Designing a nanobody against a MOSC domain protein

The target is a MOSC domain-containing protein from Actinomycetes: MVDLPHEHRVEIAFLVASPVHRLEGRPSDGPRDEPGEPPSRVSVRVRAGLGIVGDRYFGQRAHRTAAVTVMAVESVERVARELGVEAGLDPVDTRRNVLLRGADVDRLRGMRFSIDSGHGPVEFQGHRPANPCAWMDVMLAPGAFRALRGRGGVRCEPLGDGILTVGPAVLRTERPLGDEDGDGARLF

The starting nanobody, numbered sequentially along its chain, is: QVQLQESGGGLVQPGGSLRLSCTASESFLKFFSMGWYRQISGKERELVARIVIAFGETDYSDSVKGRFTITRDNTKNTVYLQMNSLKRGDTAVYYCNAKRVRSYISVNIWGQGTQVTVSS

Structure prediction before any mutation:
Amino acid sequence: MVDLPHEHRVEIAFLVASPVHRLEGRPSDGPRDEPGEPPSRVSVRVRAGLGIVGDRYFGQRAHRTAAVTVMAVESVERVARELGVEAGLDPVDTRRNVLLRGADVDRLRGMRFSIDSGHGPVEFQGHRPANPCAWMDVMLAPGAFRALRGRGGVRCEPLGDGILTVGPAVLRTERPLGDEDGDGARLF
Amino acid sequence: QVQLQESGGGLVQPGGSLRLSCTASESFLKFFSMGWYRQISGKERELVARIVIAFGETDYSDSVKGRFTITRDNTKNTVYLQMNSLKRGDTAVYYCNAKRVRSYISVNIWGQGTQVTVSS
């Protein structure tokens, strides 16, 4: 039995899924409009090897190891502080699928982990970084591309079927993340 | 509640020049683009020039390339349209436009329009 011994209490702050490739083409041409409602979801279904049902990358062979992107909400909040955006930035605009609070998500590169949001664990393999690109300057704010360097989240492959739901969750990891002190304080 | 304040229109002879200004009521660094559209009488509103704020890239309609130049002043939240070698066919109402990109939609913000008349 493969063991995920390191437990972290986290929150799924947002789940994002959309059939629309909004960030396609040149950033200077602007994003494609979506249907008339936000791509935020209360709950999503994950399918092993395929991704999130209803998402633009679901079942796309070329994106199997990047079928689900996971990112720290703290990374977006840091960008807002560094760039002086008083109203804050909306993490949904990153178009990452799973936006977590309470863990150093960028350390999930190359790591097995699971997320349990109340419906049993959903297992993932973390792969390459989800590197920011010039679209972040369009969607978040000028300067966000550089400000998100090394903090753009992780491209992941789902290894099991399951449900993720917004709210409290348990993240279990193969190796320690090093994000815990006695108080559970933010690392950035 | 963002407002765009336009100025600089008027009457000019063919071959003359005008400069249009558009000032945003808040930092325009929060916009995807700013620029100018025009509506020639009896026609649909068309792009004249725009600047993509994050990158500084400019785009011009073919009918104004080489004659019109869009520039910006970040400290004043203002964009300018320098209009040279004006022709009678440039007579139109010119509208400042700002485009804001949000989570799933893009929103256009329009000025009230300023008349440019090229006539002898």
């Amino acid at each position: 039995m493969v063991d995920l011994p390191h437990e972290h209490r986290v929150e799924i702050a947002f789940l994002v899924a959309s059939p629309v490739h909004r960030l396609e083409g040149r950033p200077s041409d602007g994003p494609r409009d979506e249907p008339g409602e936000p791509p935020s979801r209360v709950s999503v279904r994950v399918r092993a090897g395929l991704g999130i049902v209803g998402d633009r990358y679901f079942g796309q062979r070329a994106h199997r190891t990047a079928a689900v992107t996971v990112m720290a909400v703290e990374s977006v909040e840091r960008v807002a502080r560094e760039l002086g955006v008083e109203a804050g930035l909306d993490p949904v605009d990153t178009r990452r699928n799973v936006l977590l609070r309470g863990a150093d998500v960028d350390r999930l590169r190359g790591m097995r982990f699971s997320i349990d949001s109340g419906h049993g664990p959903v297992e993932f393999q973390g792969h390459r970084p989800a590197n920011p690109c010039a679209w972040m300057d369009v969607m978040l704010a000028p300067g966000a591309f550089r400000a998100l360097r090394g903090r753009g989240g992780v491209r992941c492959e789902p290894l099991g079927d399951g449900i993720l739901t917004v709210g409290p969750a348990v993240l279990r990891t193969e190796r320690p993340l090093g994000d815990e002190d006695g108080d559970g304080a933010r690392l950035f | 509640q963002v407002q765009l304040q336009e100025s600089g229109g008027g009457l000019v002879q063919p071959g003359g020049s005008l400069r249009l200004s558009c000032t945003a009521s808040e930092s325009f660094l929060k916009f995807f683009s700013m620029g100018w559209y025009r509506q020639i009488s009896g026609k649909e509103r068309e792009l004249v020039a725009r600047i993509v704020i994050a990158f500084g890239e400019t785009d011009y309609s073919d009918s104004v390339k080489g004659r019109f130049t869009i520039t910006r002043d970040n400290t004043k939240n203002t964009v300018y349209l320098q209009m040279n070698s004006l022709k009678r066919g440039d007579t139109a109402v010119y509208y400042c436009n700002a485009k804001r990109v949000r989570s799933y939609i893009s929103v256009n913000i329009w000025g009230q329009g300023t008349q440019v008349t090229v006539s002898s």

All structures and binding changes here are computed predictions, and none has been checked by measurement.

Problem: What does Y104->Q do in the nanobody's CDR3?

Solution: It is predicted to improve binding, and this mutant becomes the parent, the base for further replacements. Tyrosine lay against the target loop from E34 to P39. Glutamine still touches E34 and P39 but also hydrogen-bonds to the backbone of E34, G36 and E37, while its own backbone bonds to target R22 and E34. A slim, flexible amide probably suits this exposed backbone better than a ring.

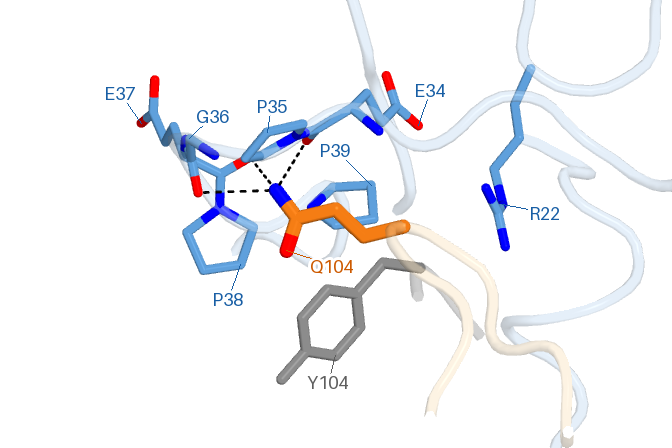
Y104->Q beside target R22 and E34 to P39, with the old side chain gray, the new one orange and target residues blue. These views use one predicted model apiece and draw its polar contacts as dashes; the discussion ignores those that don't recur across predictions.

Problem: How does F32->T/I53->L/V101->S/Q104->I fare?

Solution: Predicted affinity is far lower, with no reliable docking. In the parent, CDR1's F32 covers target S28 to G30 and V138, and CDR3's V101 touches P31, V138 and M139. Smaller polar replacements may weaken that packing, and isoleucine lacks Q104's amide.

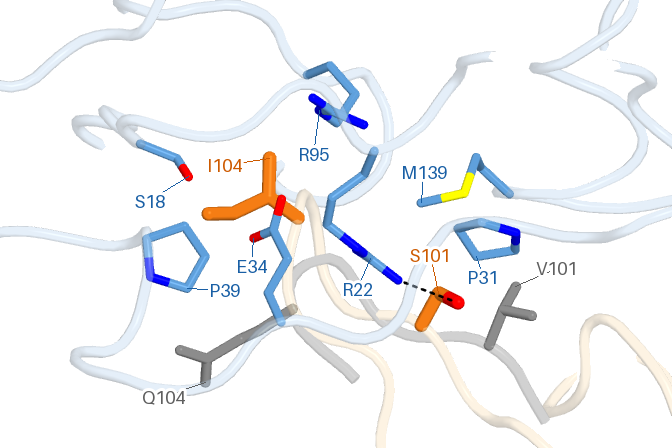
Q104->I and V101->S with target R22, P31, E34 and M139.

Problem: What about K30->R/F55->L/V101->L/I105->Y, spanning all three CDRs?

Solution: The set is predicted to be advantageous and becomes the parent. L55 keeps target P27, S28 and V138 but loses D137, L101 keeps only P31, and Y105 only D33. R30 gives up lysine's contact with target V85. Nanobody R50 gains a hydrogen bond to the target's S28 backbone, while Q104 loses its bond to R22. These mostly lost contacts do not explain the gain.

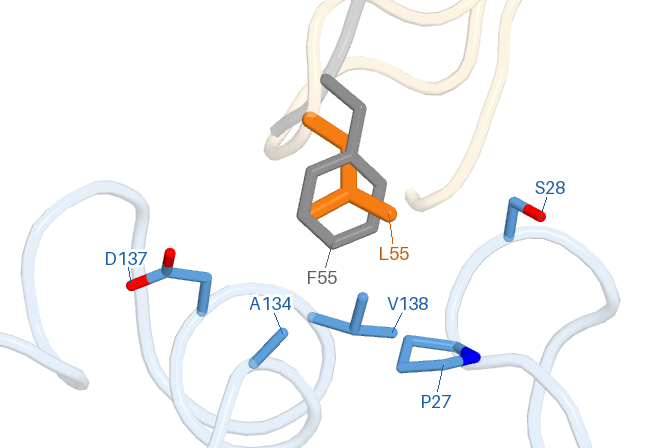
F55->L with target P27, S28, D137 and V138.

Problem: Does R50->L/E57->V/R102->Q/Y105->W help?

Solution: It is predicted to impair binding, so the parent stays. Q102 and W105 preserve the earlier contacts with target R22 and D33. The likelier cost is at target S28, where the nonpolar CDR2 replacements remove the hydrogen bonds from R50 and E57, and nanobody F32 also loses touch.

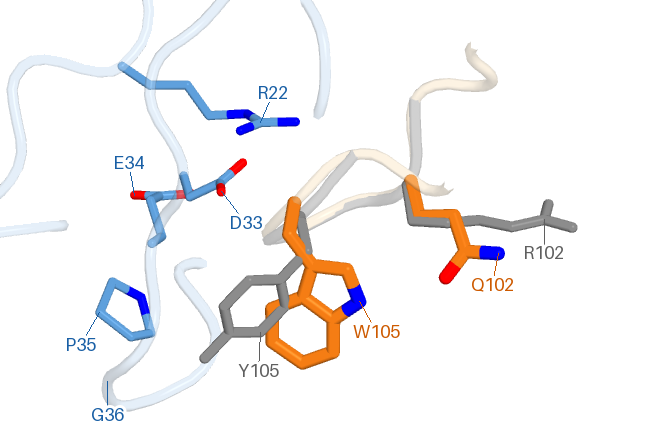
Y105->W and R102->Q with target R22 and D33 to G36.

Problem: What follows from L55->S/L101->V/Y105->G/N108->D?

Solution: This mutant is predicted to be severely damaging, and no dependable complex emerges. Side chains shrink where the parent meets target P27, V138, P31 and D33, plausibly leaving too little packing. Nanobody N108 had no lasting contact to lose.

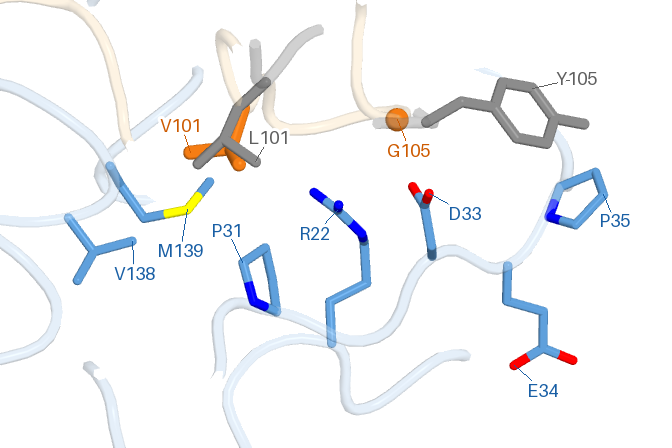
L101->V and Y105->G with target P31, D33 and V138.

Problem: And R30->K/L55->G/Q104->Y/Y105->S?

Solution: Predicted binding drops sharply, and the nanobody's placement is uncertain. Glycine removes the side chain resting on target P27, S28 and V138, while tyrosine removes the amide bonded to the E34 loop. Either could matter.

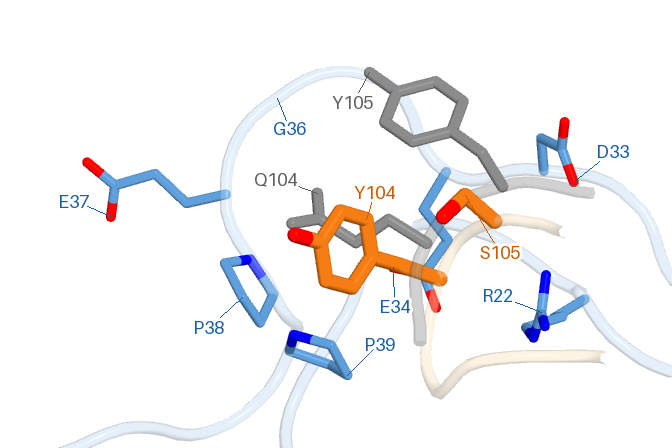
Q104->Y and Y105->S with target R22, D33, E34 and P39.

Problem: How does the target receive F32->Q/L101->I/Q104->D/S106->N?

Solution: The combination is predicted to diminish binding greatly, leaving no trustworthy structure. Nanobody F32's ring is gone, and aspartate cannot donate hydrogen bonds as Q104 does. Its charge may also be unwelcome near target E34 and E37.

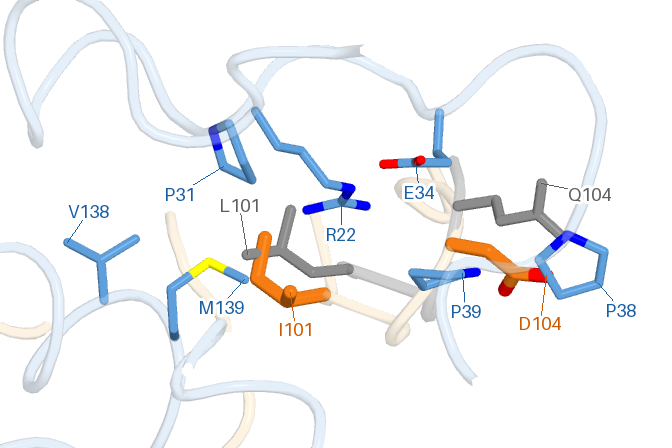
Q104->D and L101->I with target R22, P31, E34 and P39.

Problem: Does S33->A in CDR1 matter?

Solution: It is predicted to be tolerated, with essentially no change, and is not carried forward. Neither serine nor alanine holds a contact with the target, so the hydroxyl appears dispensable.

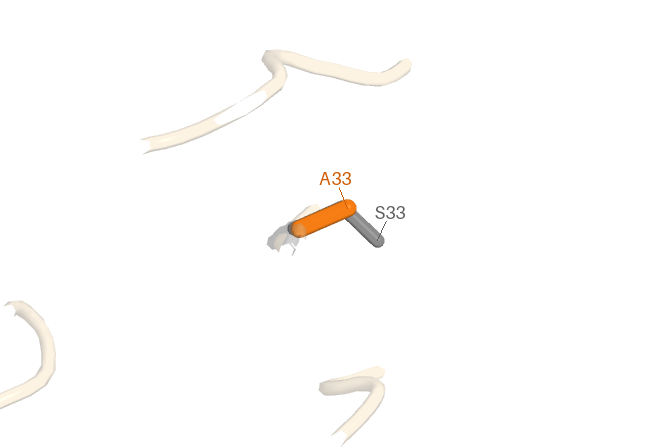
S33->A, with no target residue near enough to draw.

Problem: What happens with F32->W/V52->M/E57->D/S106->L?

Solution: Predicted affinity falls steeply, and no binding mode is convincing. The parent's F32, V52 and E57 all meet target S28. Two larger side chains could crowd that spot, and the shorter aspartate may not reach it.

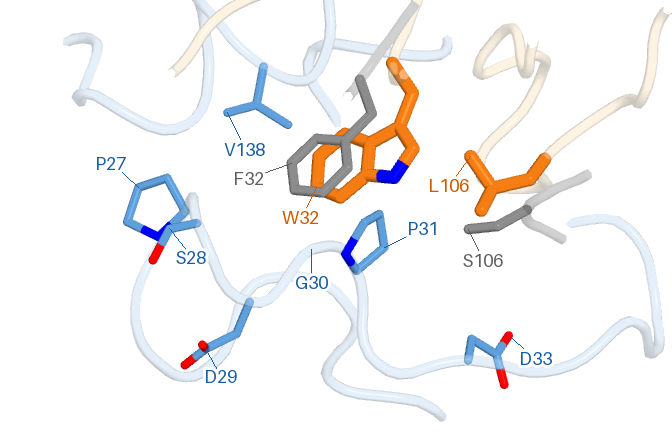
F32->W and S106->L with target P27 to P31, D33 and V138.

Problem: What do the modest swaps L55->I/Y105->L/S106->T achieve?

Solution: They are predicted to impair binding and are dropped. L105 adds contact with target P35, T106 adds a hydrogen bond to D33, and Q104 regains R22. However, I55 keeps only target S28, losing P27 and V138. Leucine's shape may matter there, beyond its hydrophobicity.

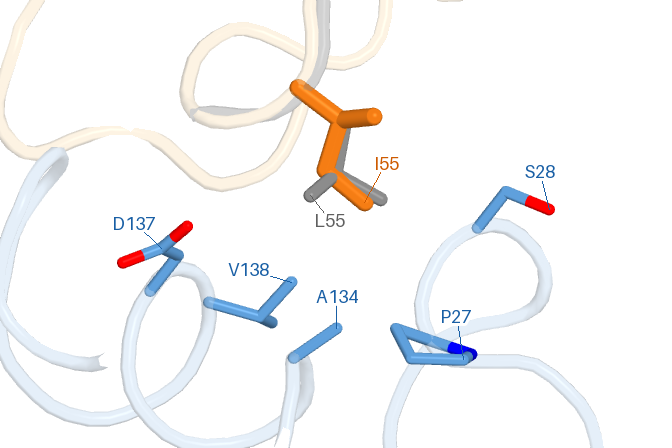
L55->I with target P27, S28 and V138.

Problem: Where does F28->I/Q104->Y/Y105->S lead?

Solution: It is predicted to be highly damaging. Nanobody position 28 has no stable contact either way. Y104 retains packing and the main-chain bond to target E34, but loses glutamine's side-chain bonds to the loop, a likely cost given the first mutant. S105 trades packing on target D33 for a backbone bond to R22, and F32 slips off S28.

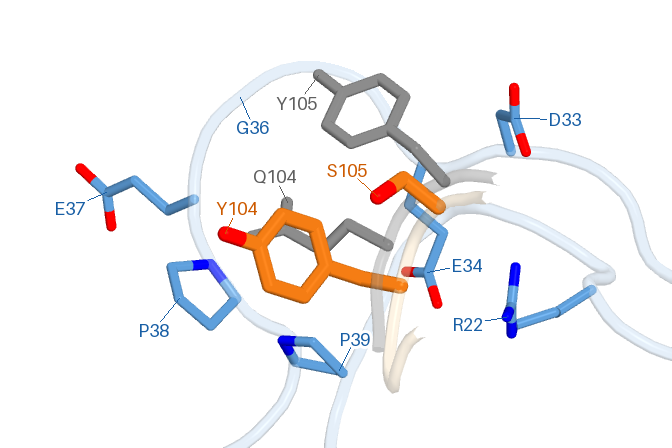
Q104->Y and Y105->S with target R22, D33, E34, G36 and E37.

Problem: What is the effect of R102->N in CDR3?

Solution: Predicted affinity is about unchanged, and the parent is kept. Both residues bond to target R22 through their backbone, which probably explains why the side chain matters little.

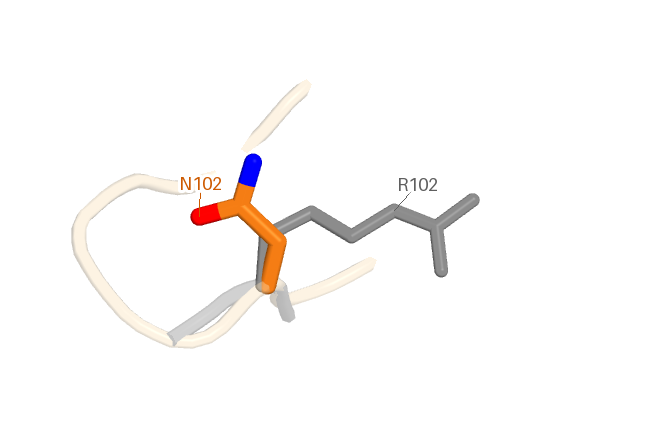
R102->N, with no target residue near enough to draw.

Problem: Can F32->L stand in for the CDR1 ring?

Solution: This lone replacement is predicted to diminish binding. Phenylalanine spans target S28, D29, G30 and V138, whereas leucine reaches only G30. Nanobody L101 picks up V138, but R50 loses its bond to S28. The broad ring seems to bridge target segments that leucine cannot.

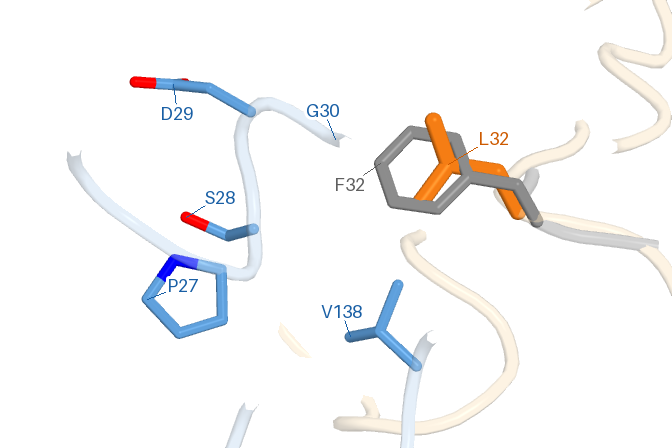
F32->L with target P27 to G30 and V138.

Problem: What comes of E57->T/R102->L/V107->E?

Solution: It is predicted to boost binding and becomes the parent. L102 keeps the backbone bond to target R22, and nanobody S103 gains one to R95. Yet T57 only grazes target S28, losing glutamate's hydrogen bond, F32 leaves S28, and position 107 remains without steady contact. The new bond may help, but no single replacement can be credited.

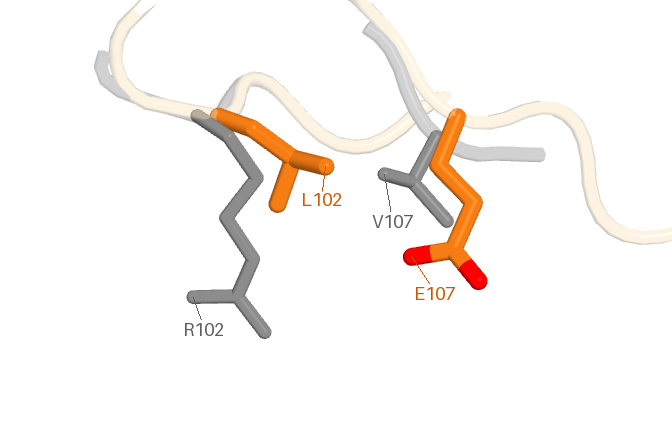
R102->L and V107->E, with no target residue near enough to draw.

Problem: How does CDR3 handle L102->W/S103->R/Q104->Y/Y105->L?

Solution: Predicted affinity is much lower. R103 forms a salt bridge with target D90 and touches V92, but the bond to R95 disappears. W102 still bonds to target R22, L105 loses P35, and Y104 again lacks glutamine's side-chain bonds. The salt bridge apparently cannot offset the losses.

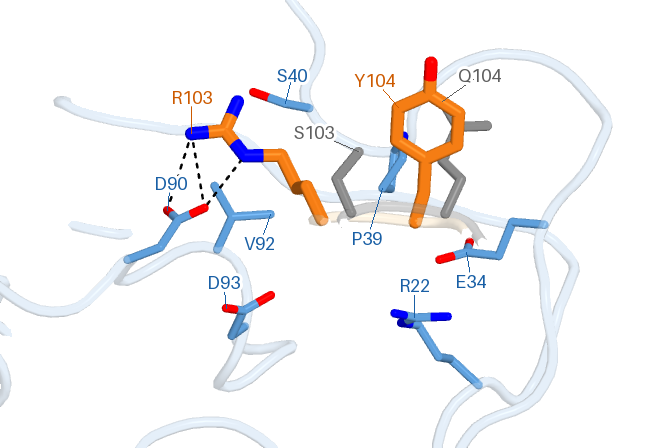
Q104->Y and S103->R with target R22, E34, D90 and V92.

Problem: What does F32->M/V52->N/S103->K/Y105->D bring?

Solution: It is predicted to impair binding severely, with no credible docking. Besides removing F32's ring, it may set like charges together: lysine near target R95, and aspartate where Y105 rested on target D33.

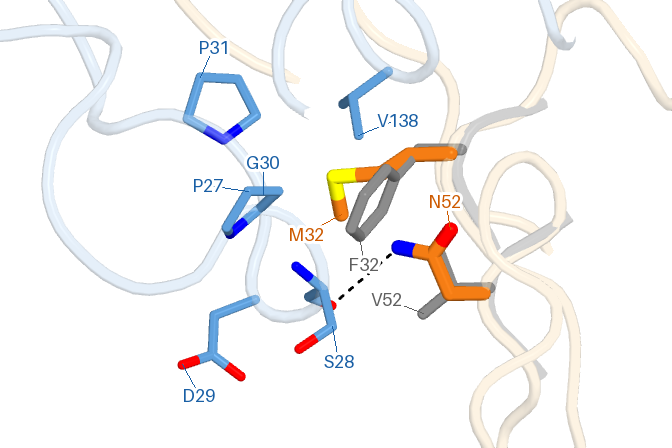
F32->M and V52->N with target P27 to P31 and V138.

Problem: How about V52->Y/L55->N/Y105->R/S106->V?

Solution: A large loss of binding is predicted, and the arrangement is unresolved. Tyrosine may be too bulky where V52 meets target S28, and asparagine too polar for L55's place against P27 and V138.

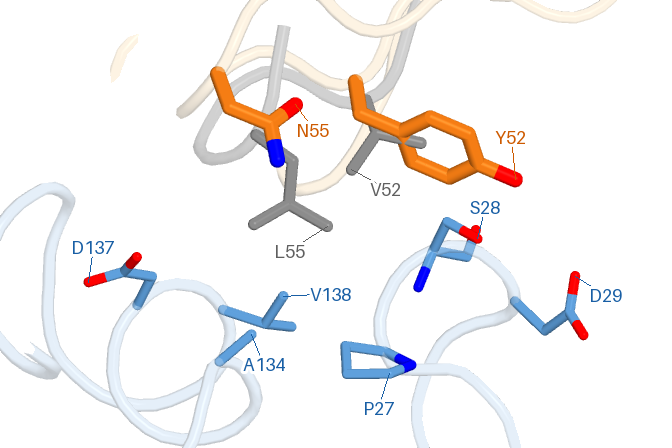
L55->N and V52->Y, overlaid on the parent's pose, with target P27, S28 and V138.

Problem: What does T57->E/L101->V/Y105->G do?

Solution: It is predicted to be damaging, so the parent stands. E57 restores its hydrogen bond to target S28, F32 returns there, and V101 adds M139. G105, though, only brushes target R22 and D33, where tyrosine lay against D33 and P35. That lost packing is a plausible cause.

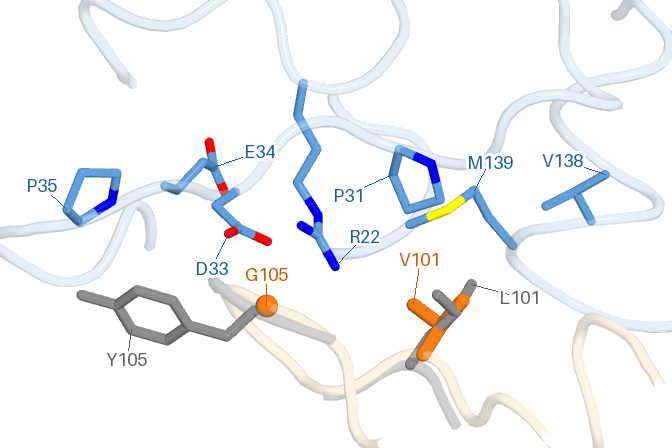
L101->V and Y105->G with target P31, D33, P35 and M139.

The best design carries K30->R/F55->L/E57->T/V101->L/R102->L/Q at 104 from Y104->Q, plus I105->Y/V107->E. Its predicted affinity is far higher than the start's, and its interface is modelled with confidence: QVQLQESGGGLVQPGGSLRLSCTASESFLRFFSMGWYRQISGKERELVARIVIALGTTDYSDSVKGRFTITRDNTKNTVYLQMNSLKRGDTAVYYCNAKRLLSQYSENIWGQGTQVTVSS

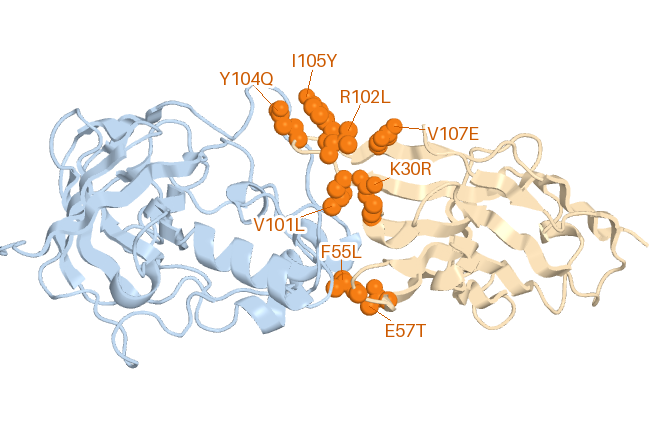
The final complex, with the target pale blue, the nanobody pale orange and side chains that differ from the start as orange spheres.

For this target, the predictions favor glutamine at nanobody position 104, hydrogen-bonding to the backbone of target E34, G36 and E37, and phenylalanine at 32, bridging D29, G30 and V138. Single replacements support both choices.

Grouped replacements suggest the rest: leucine at 55 against target P27 and V138, R50 and a compact V52 at target S28, a hydrophobic residue at 101 on P31, and a sizeable one such as tyrosine at 105 over D33 and P35. Positions 102 and 103 bond to target R22 and R95 through their backbone, so 102 accepts varied side chains, while 103 seems best left as serine.

The predictions argue against replacing Q104 or F32, putting small or polar residues at 55, and stripping 105 down to glycine or serine.